User: The target is an NYN domain-containing protein from Mycobacteriales.
Target sequence: MFSRKPGALLPKQYMRGRQLVLVDIENAVGGAAIDQAAVRWAKAHIEEVTKIAAEGHVVIGTSHIGLLSVGSAWSDLRYVVGSGPDGADRALLTVLEEDIESRFGEILLVSGDGIFADRIAELAAYGLRVIVVAHPDGLSKRLRMAAHQVIYLTDHYPHGAFGRAA
Starting nanobody, numbered sequentially along its chain: DVQLVESGGGLVQPGGSLRLSCAASGFTSELPSMGWFRQAPGKEREFIGSINRDGTFTFYAVSEKGRFTISRDNSKNTLYLQMNSLRPEDTAVYYCAAIEIRGKRNQLYWGQGTLVTVSS

Predicted structure:
């Protein structure tokens, strides 16, 4: 006697796979002094380890220091800006409160910061698939435990290659 | 309509100084973050540096070697680039840029550019 299996072609499950991509650019680079070279590095390395859907909705969080560099080197995206400690992280958290559970089926978060862990866990409980991209040495335990998948950035932006503030 | 208009470019001898200006108009929201780029012949546009909205904090690309100073005068809606100790490799078209955040939309604006030639 054969039981019916859920088909791999269930349209609702597949069509709910719209991807929201959140990039904490300072976390990915490992520093706040983001110039164009740092942005190009981050874009190349993130795209190397993960597939960002062509129709994916990408939001980059940055401080005012990196904003022009991000806008010029990784163009035509949504940017959110926050200054001071955790400012860019908090701006990205605001994006996660924008009825994400009704608009997306998958979240790709480029950050290891534990500040995201509670909200990511809530979205996972709503049924969203969560992928975290982070440096191994910067990934909080709480965030790792909330993710369905973790992909590691194993390279670091070169020491001493950051721009300078004045 | 948003406009960025650079001026002050020209021919200067090596070791000389030049100040570029960028007049900004047409912004309807808070003052934007602004900065300078340059593009030498056959090269990609290169970031020089940026300045925050109130002019109290500047940031320079790692390739900039301390010869340039960015400032702004918000009473005139003008951005400046002071270039000192100019060298032939500084020859480029210099562009003013601004980025404006409006809710969920972002707009990057460019000026038309001003040519700086450093030659004997």
């Amino acid at each position: 006697m054969f039981s019916r299996k859920p088909g791999a072609l269930l349209p609702k499950q597949y069509m709910r796979g719209r991807q929201l991509v959140l990039v904490d650019i300072e976390n990915a680079v490992g520093g706040a002094a983001i110039d164009q070279a740092a942005v190009r590095w981050a874009k190349a390395h993130i795209e190397e380890v993960t597939k960002i859907a062509a129709e994916g909705h990408v939001v980059i969080g940055t401080s005012h220091i990196g904003l022009l560099s991000v806008g010029s080197a990784w163009s035509d995206l949504r940017y959110v800006v926050g200054s001071g400690p955790d400012g860019a992280d908090r701006a990205l958290l605001t994006v996660l409160e924008e009825d994400i559970e009704s608009r997306f089926g998958e979240i790709l978060l480029v950050s290891g910061d534990g500040i995201f862990a509670d909200r990511i866990a809530e979205l996972a409980a709503y049924g969203l698939r969560v992928i975290v991209v982070a440096h191994p040495d910067g990934l909080s335990k709480r965030l790792r435990m909330a993710a369905h998948q973790v992909i590691y950035l194993t390279d670091h932006y070169p020491h001493g290659a950051f721009g300078r503030a004045a | 309509d948003v406009q960025l208009v650079e001026s002050g470019g020209g021919l200067v001898q090596p070791g000389g100084s030049l100040r570029l200006s960028c007049a900004a108009s047409g912004f309807t929201s808070e003052l934007p973050s602004m900065g300078w780029f340059r593009q030498a012949p056959g090269k990609e546009r290169e970031f020089i540096g940026s300045i925050n909205r109130d002019g109290t904090f500047t940031f320079y690309a790692v390739s900039e070697k301390g010869r340039f100073t960015i400032s702004r005068d918000n009473s005139k809606n003008t951005l400046y680039l002071q270039m000192n100790s100019l060298r032939p490799e500084d020859t480029a078209v210099y562009y003013c840029a601004a980025i404006e955040i409006r809710g969920k939309r972002n707009q990057l604006y460019w000026g038309q550019g001003t040519l700086v030639t450093v030659s004997s």

Expert: All structures and binding effects here are predicted by computation, not measured in a laboratory.

User: Does F59Y in the binder help or hurt?

Expert: It hurts predicted binding greatly. In CDR2, F59 lies against target A33, I34, D35, I65, G163 and R164. Tyrosine keeps only I65, G163 and R164, and binder F47 and V62 also lose contact with target D35. The added hydroxyl may fit poorly in a site suited to nonpolar side chains.

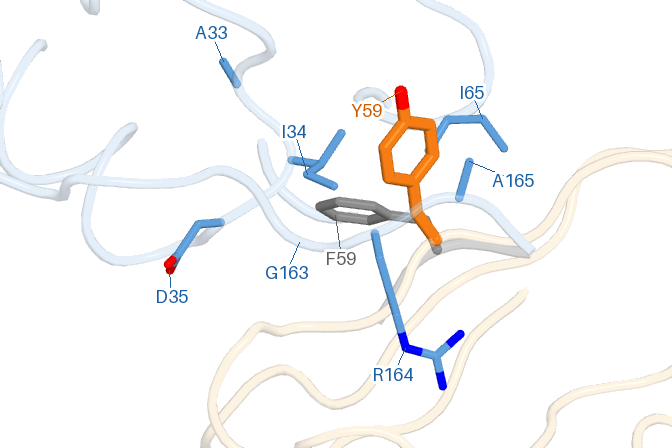
F59Y, with the old side chain gray, the new one orange, and target residues including D35 and I65 blue. Dashes in these pictures mark polar contacts in a single prediction; the text counts only contacts that most of the models share.

User: Does A97W sacrifice binding strength?

Expert: Yes, much of the predicted strength is lost. A97 in CDR3 only grazes target L68, and with tryptophan the binder cannot be placed reliably. There is probably too little room for the rings.

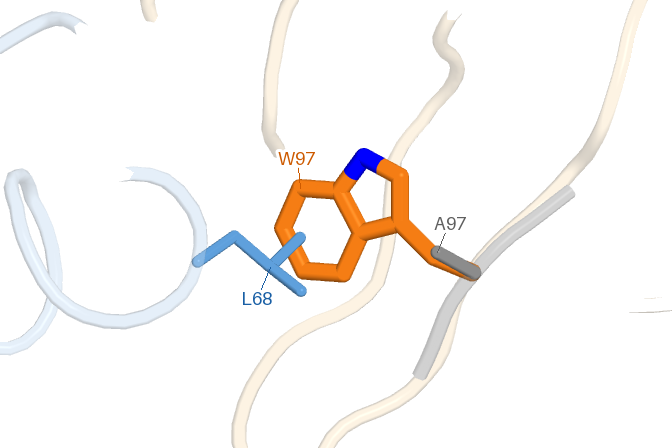
A97W overlaid on the earlier pose, beside target L68.

User: Predict the consequence of K104Y for target engagement.

Expert: Probably weaker engagement. K104 in CDR3 forms a salt bridge with target E98 while lying against the similarly charged target R78. Tyrosine still touches R78, but the bridge disappears, as does binder V62's backbone hydrogen bond to target D35. The bridge seems to outweigh the repulsion.

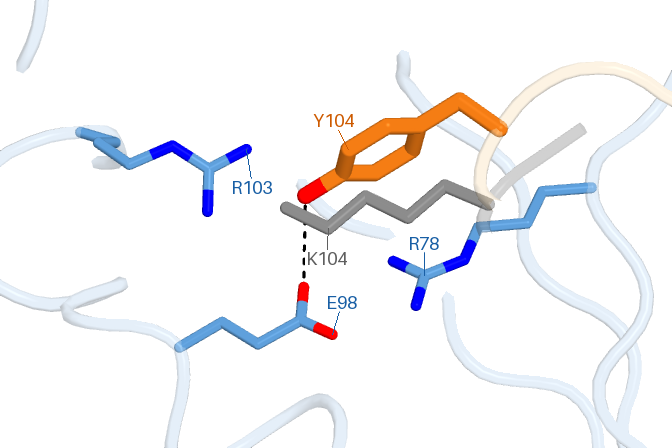
K104Y near target R78, E98 and R103.

User: Rate L108Y as positive, negative, or null for affinity.

Expert: Strongly negative, the prediction suggests. L108 in CDR3 rests on target S72, whereas the variant has no dependable placement. Tyrosine may be too bulky against this helix.

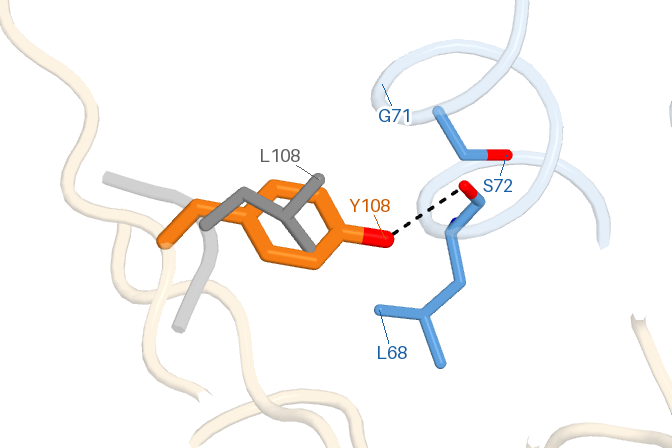
L108Y near target L68, G71 and S72.

User: Do F57L and N106L together help or hurt?

Expert: They are predicted to hurt badly. F57 in CDR2 touches target I65 and A165, while N106 in CDR3 meets target Y79 and hydrogen-bonds to the target's L77 backbone. Leucine's side chain cannot make that bond, but the modelled complex is uncertain and either replacement could be responsible.

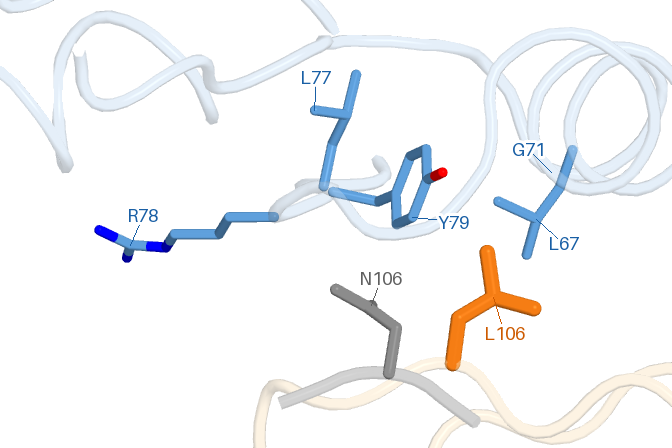
N106L near target L77, R78 and Y79.

User: Does F59E sacrifice binding strength?

Expert: Yes, computed strength falls sharply. Glutamate keeps contact with target D35 and I65 and hydrogen-bonds to D35's backbone, but brings two negative charges together. Phenylalanine's other contacts vanish, along with the backbone bonds from binder T58 and Y60 to target A166 and R164. Repulsion may unsettle this whole stretch.

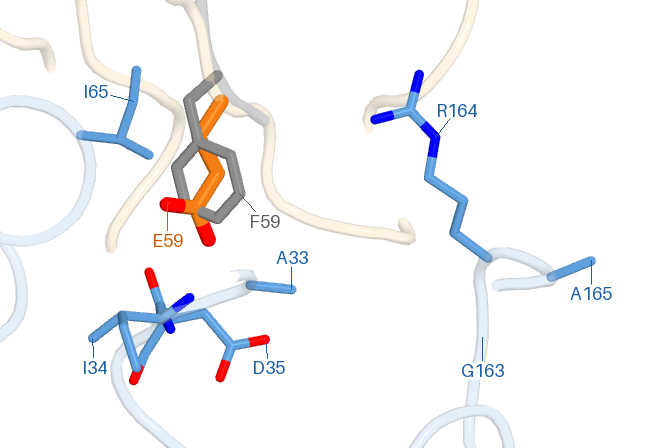
F59E near target D35, I65 and R164.

User: Predict how G35V affects target engagement.

Expert: Probably far weaker engagement. G35 in CDR1 just reaches target L68, and valine leaves the binder's position unresolved. The absence of a side chain may be what leaves room for L68.

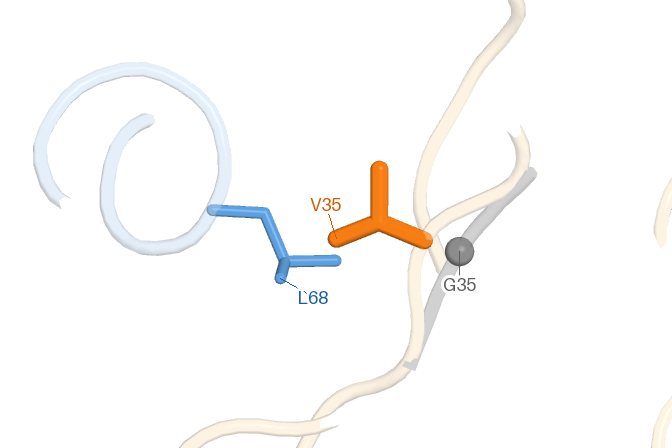
G35V overlaid on the earlier pose, beside target L68.

User: Rate S50D with I99V as positive, negative, or null for affinity.

Expert: Very negative, by prediction. S50 in CDR2 touches target L68, and I99 in CDR3 covers target L67, L68 and Y79. No trustworthy arrangement emerges for the variant. Adding charge and trimming a side chain could each be costly on this hydrophobic patch.

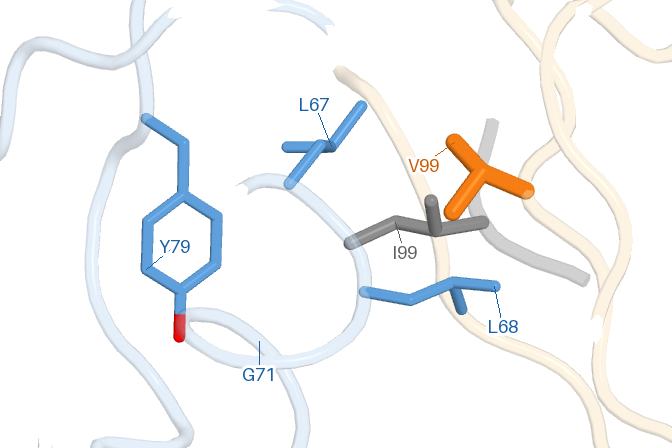
I99V overlaid on the earlier pose, near target L67, L68 and Y79.

User: Do F57W and F59R help or hurt?

Expert: They hurt modelled binding severely. Both phenylalanines touch target I65, and the new contacts cannot be determined. Extra bulk at binder position 57 or charge at 59 might be the cause.

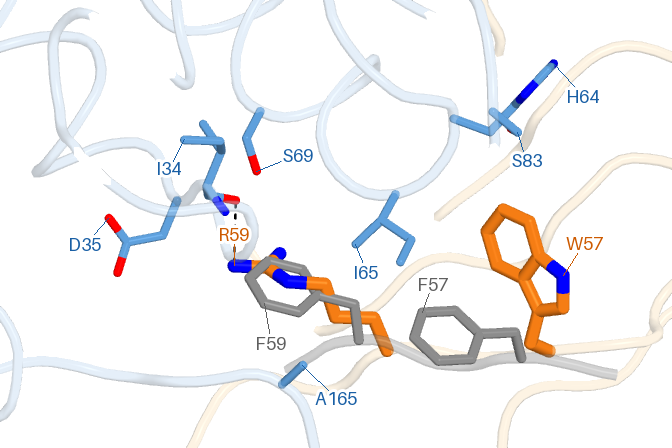
F57W and F59R near target D35, I65 and A165.

User: Does I99V with K104E sacrifice binding strength?

Expert: Yes, the expected loss is large, and the binding geometry becomes unclear. Valine would offer less surface to target L67, L68 and Y79, while glutamate would repel target E98, lysine's partner. Their effects cannot be separated.

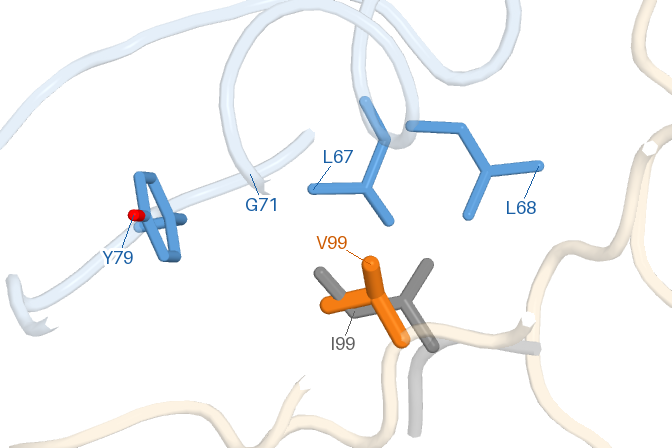
I99V near target L67, L68 and Y79.

User: Predict the consequence of S33D for target engagement.

Expert: Probably stronger engagement. S33 in CDR1 only brushes target H64 and L67. Aspartate settles against both and hydrogen-bonds to H64, which plausibly explains the gain, since a carboxylate is a good acceptor for histidine. S33D joins the baseline.

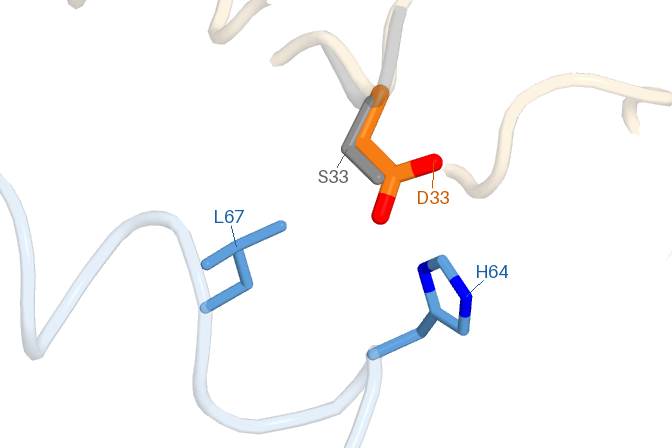
S33D beside target H64 and L67.

User: Rate D33T with R53Y as positive, negative, or null for affinity.

Expert: Heavily negative in the prediction. Threonine touches target L68 instead of H64 and L67, giving up the hydrogen bond. In CDR2, R53 skims target H64, but tyrosine finds no consistent partner. Binder I101 also leaves target V81. Losing hold of H64 may explain much of the drop.

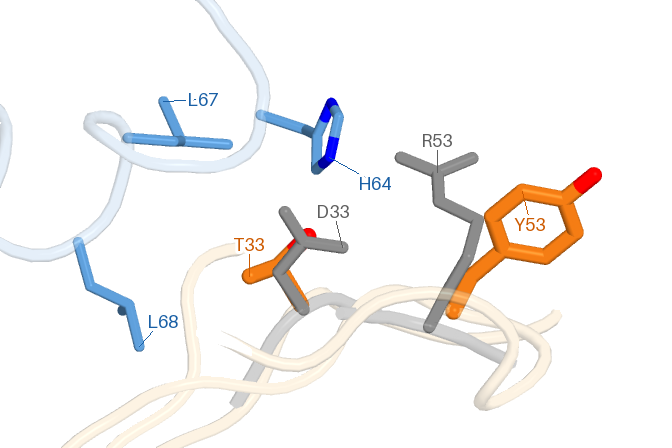
D33T and R53Y near target H64, L67 and L68.

User: Do R53Q and N106V help or hurt?

Expert: Neither: predicted binding is about the same, so the baseline stays. Glutamine skims target H64 as arginine does, and valine preserves asparagine's contact with target Y79. Binder K104's charge moves closer to target R78 without evident cost.

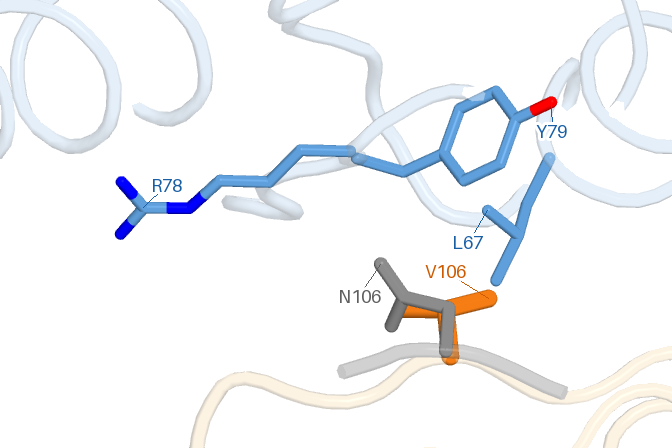
N106V near target L67, R78 and Y79.

User: Does I101R with K104D sacrifice binding strength?

Expert: Yes, modelled strength drops steeply. In the baseline's CDR3, I101 touches target V81 and K104 pairs with target E98. The variant's placement is unreliable, but a charge at a nonpolar contact and an acid facing E98 are both plausible liabilities.

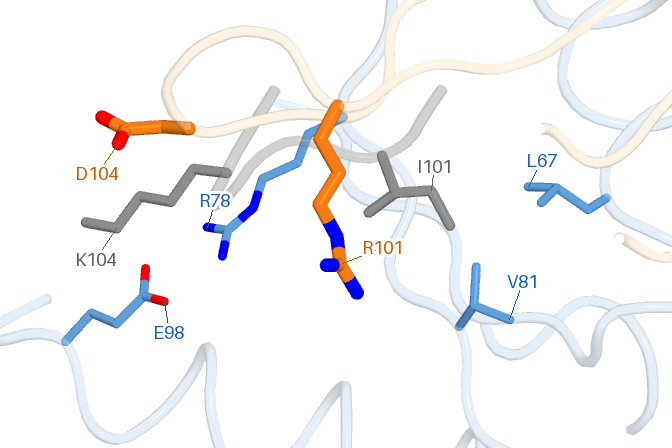
I101R and K104D overlaid on the earlier pose, near target R78, V81 and E98.

User: Predict how G35I with N106E affects target engagement.

Expert: Probably much weaker engagement. Binder G35 lies near target L68 and binder N106 against target Y79, but the new contacts are unknown. Crowding at position 35 would agree with G35V, though glutamate may contribute.

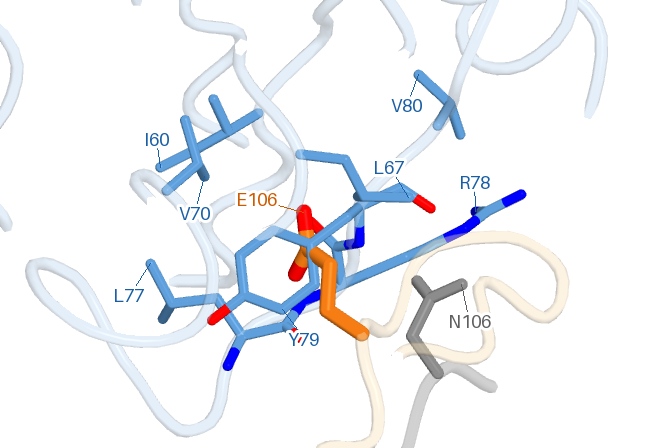
N106E overlaid on the earlier pose, near target L77, R78 and Y79.

User: Rate E30G with F57S as positive, negative, or null for affinity.

Expert: Sharply negative, as computed, with no settled complex. E30 in CDR1 has no regular target partner, while F57 meets target I65 and A165. Serine may forfeit that packing, or glycine may loosen CDR1.

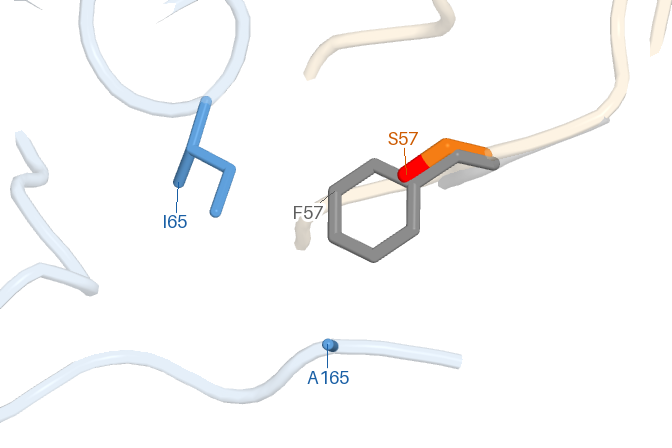
F57S overlaid on the earlier pose, beside target I65 and A165.

User: Do D54I and F59L help or hurt?

Expert: They help predicted binding, and both enter the baseline. Position 54 in CDR2 makes no lasting target contact before or after. L59 keeps target A33, I65 and G163 but gives up I34, D35 and R164. Binder R53 now rests on target H64, and binder I101 shifts from target V81 to Y79. Leucine keeps the site nonpolar, but the contacts do not clearly explain the gain or which replacement supplies it.

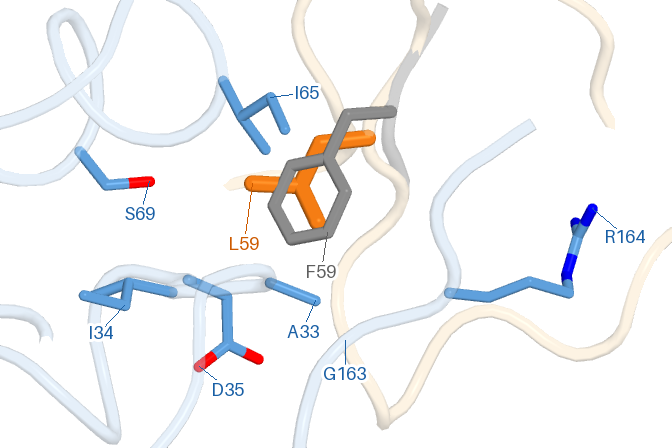
F59L near target A33, I65 and G163.

User: Does G35I with N106D sacrifice binding strength?

Expert: Yes, a large loss is predicted, and the binder's orientation is uncertain. Isoleucine may crowd target L68, which glycine scarcely reaches. Binder N106 touches target Y79 and bonds to the target's L77 backbone, and aspartate lacks its hydrogen-bond donor. Either change could matter.

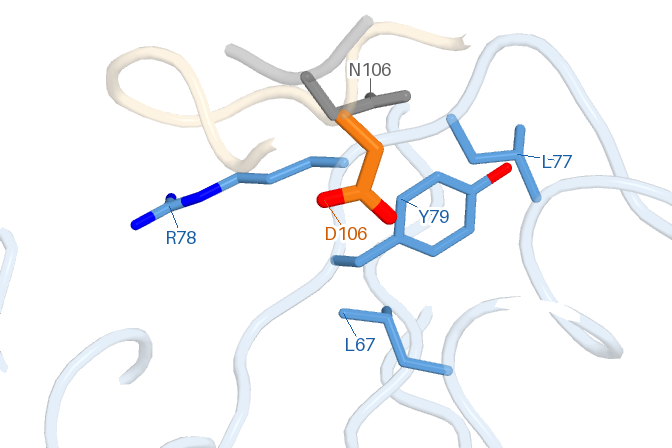
N106D overlaid on the earlier pose, near target L77 and Y79.

User: Which design is best overall?

Expert: The one carrying S33D, D54I and F59L. It is predicted to bind far better than the start, with a confidently modelled interface.
Final sequence: DVQLVESGGGLVQPGGSLRLSCAASGFTSELPDMGWFRQAPGKEREFIGSINRIGTFTLYAVSEKGRFTISRDNSKNTLYLQMNSLRPEDTAVYYCAAIEIRGKRNQLYWGQGTLVTVSS

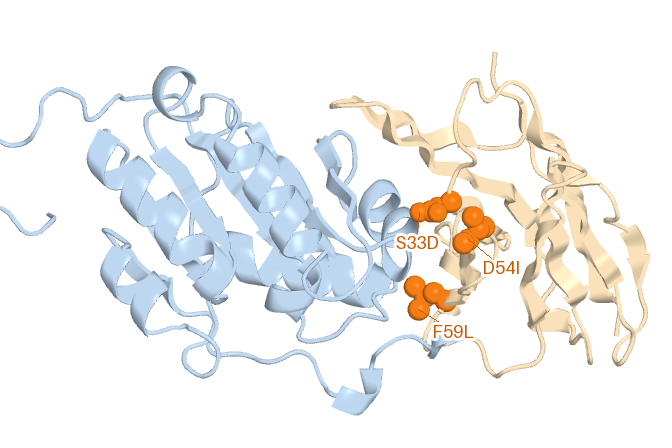
The final complex, with the target pale blue, the binder pale orange and the changed side chains as orange spheres.

User: What does this target want from a binder?

Expert: The predictions favor nonpolar cover for target I65, L67, L68 and Y79, supplied by binder F37, L59, I99 and I101, with L108 against target S72. Around target L68, they favor keeping binder G35, A97 and S50 small.

The preferred polar contacts are an aspartate at binder position 33 for target H64, and salt bridges from binder K104 to target E98 and binder E64 to target R164. Backbone hydrogen bonds tie binder T58, Y60 and V62 to target A166, R164 and D35, respectively.

On the binder, the predictions disfavor extra bulk at 35, 97 and 108, tyrosine or charge at 59, and loss of the lysine at 104. Keeping F57 and I99 also looks prudent, though that evidence comes only from paired replacements.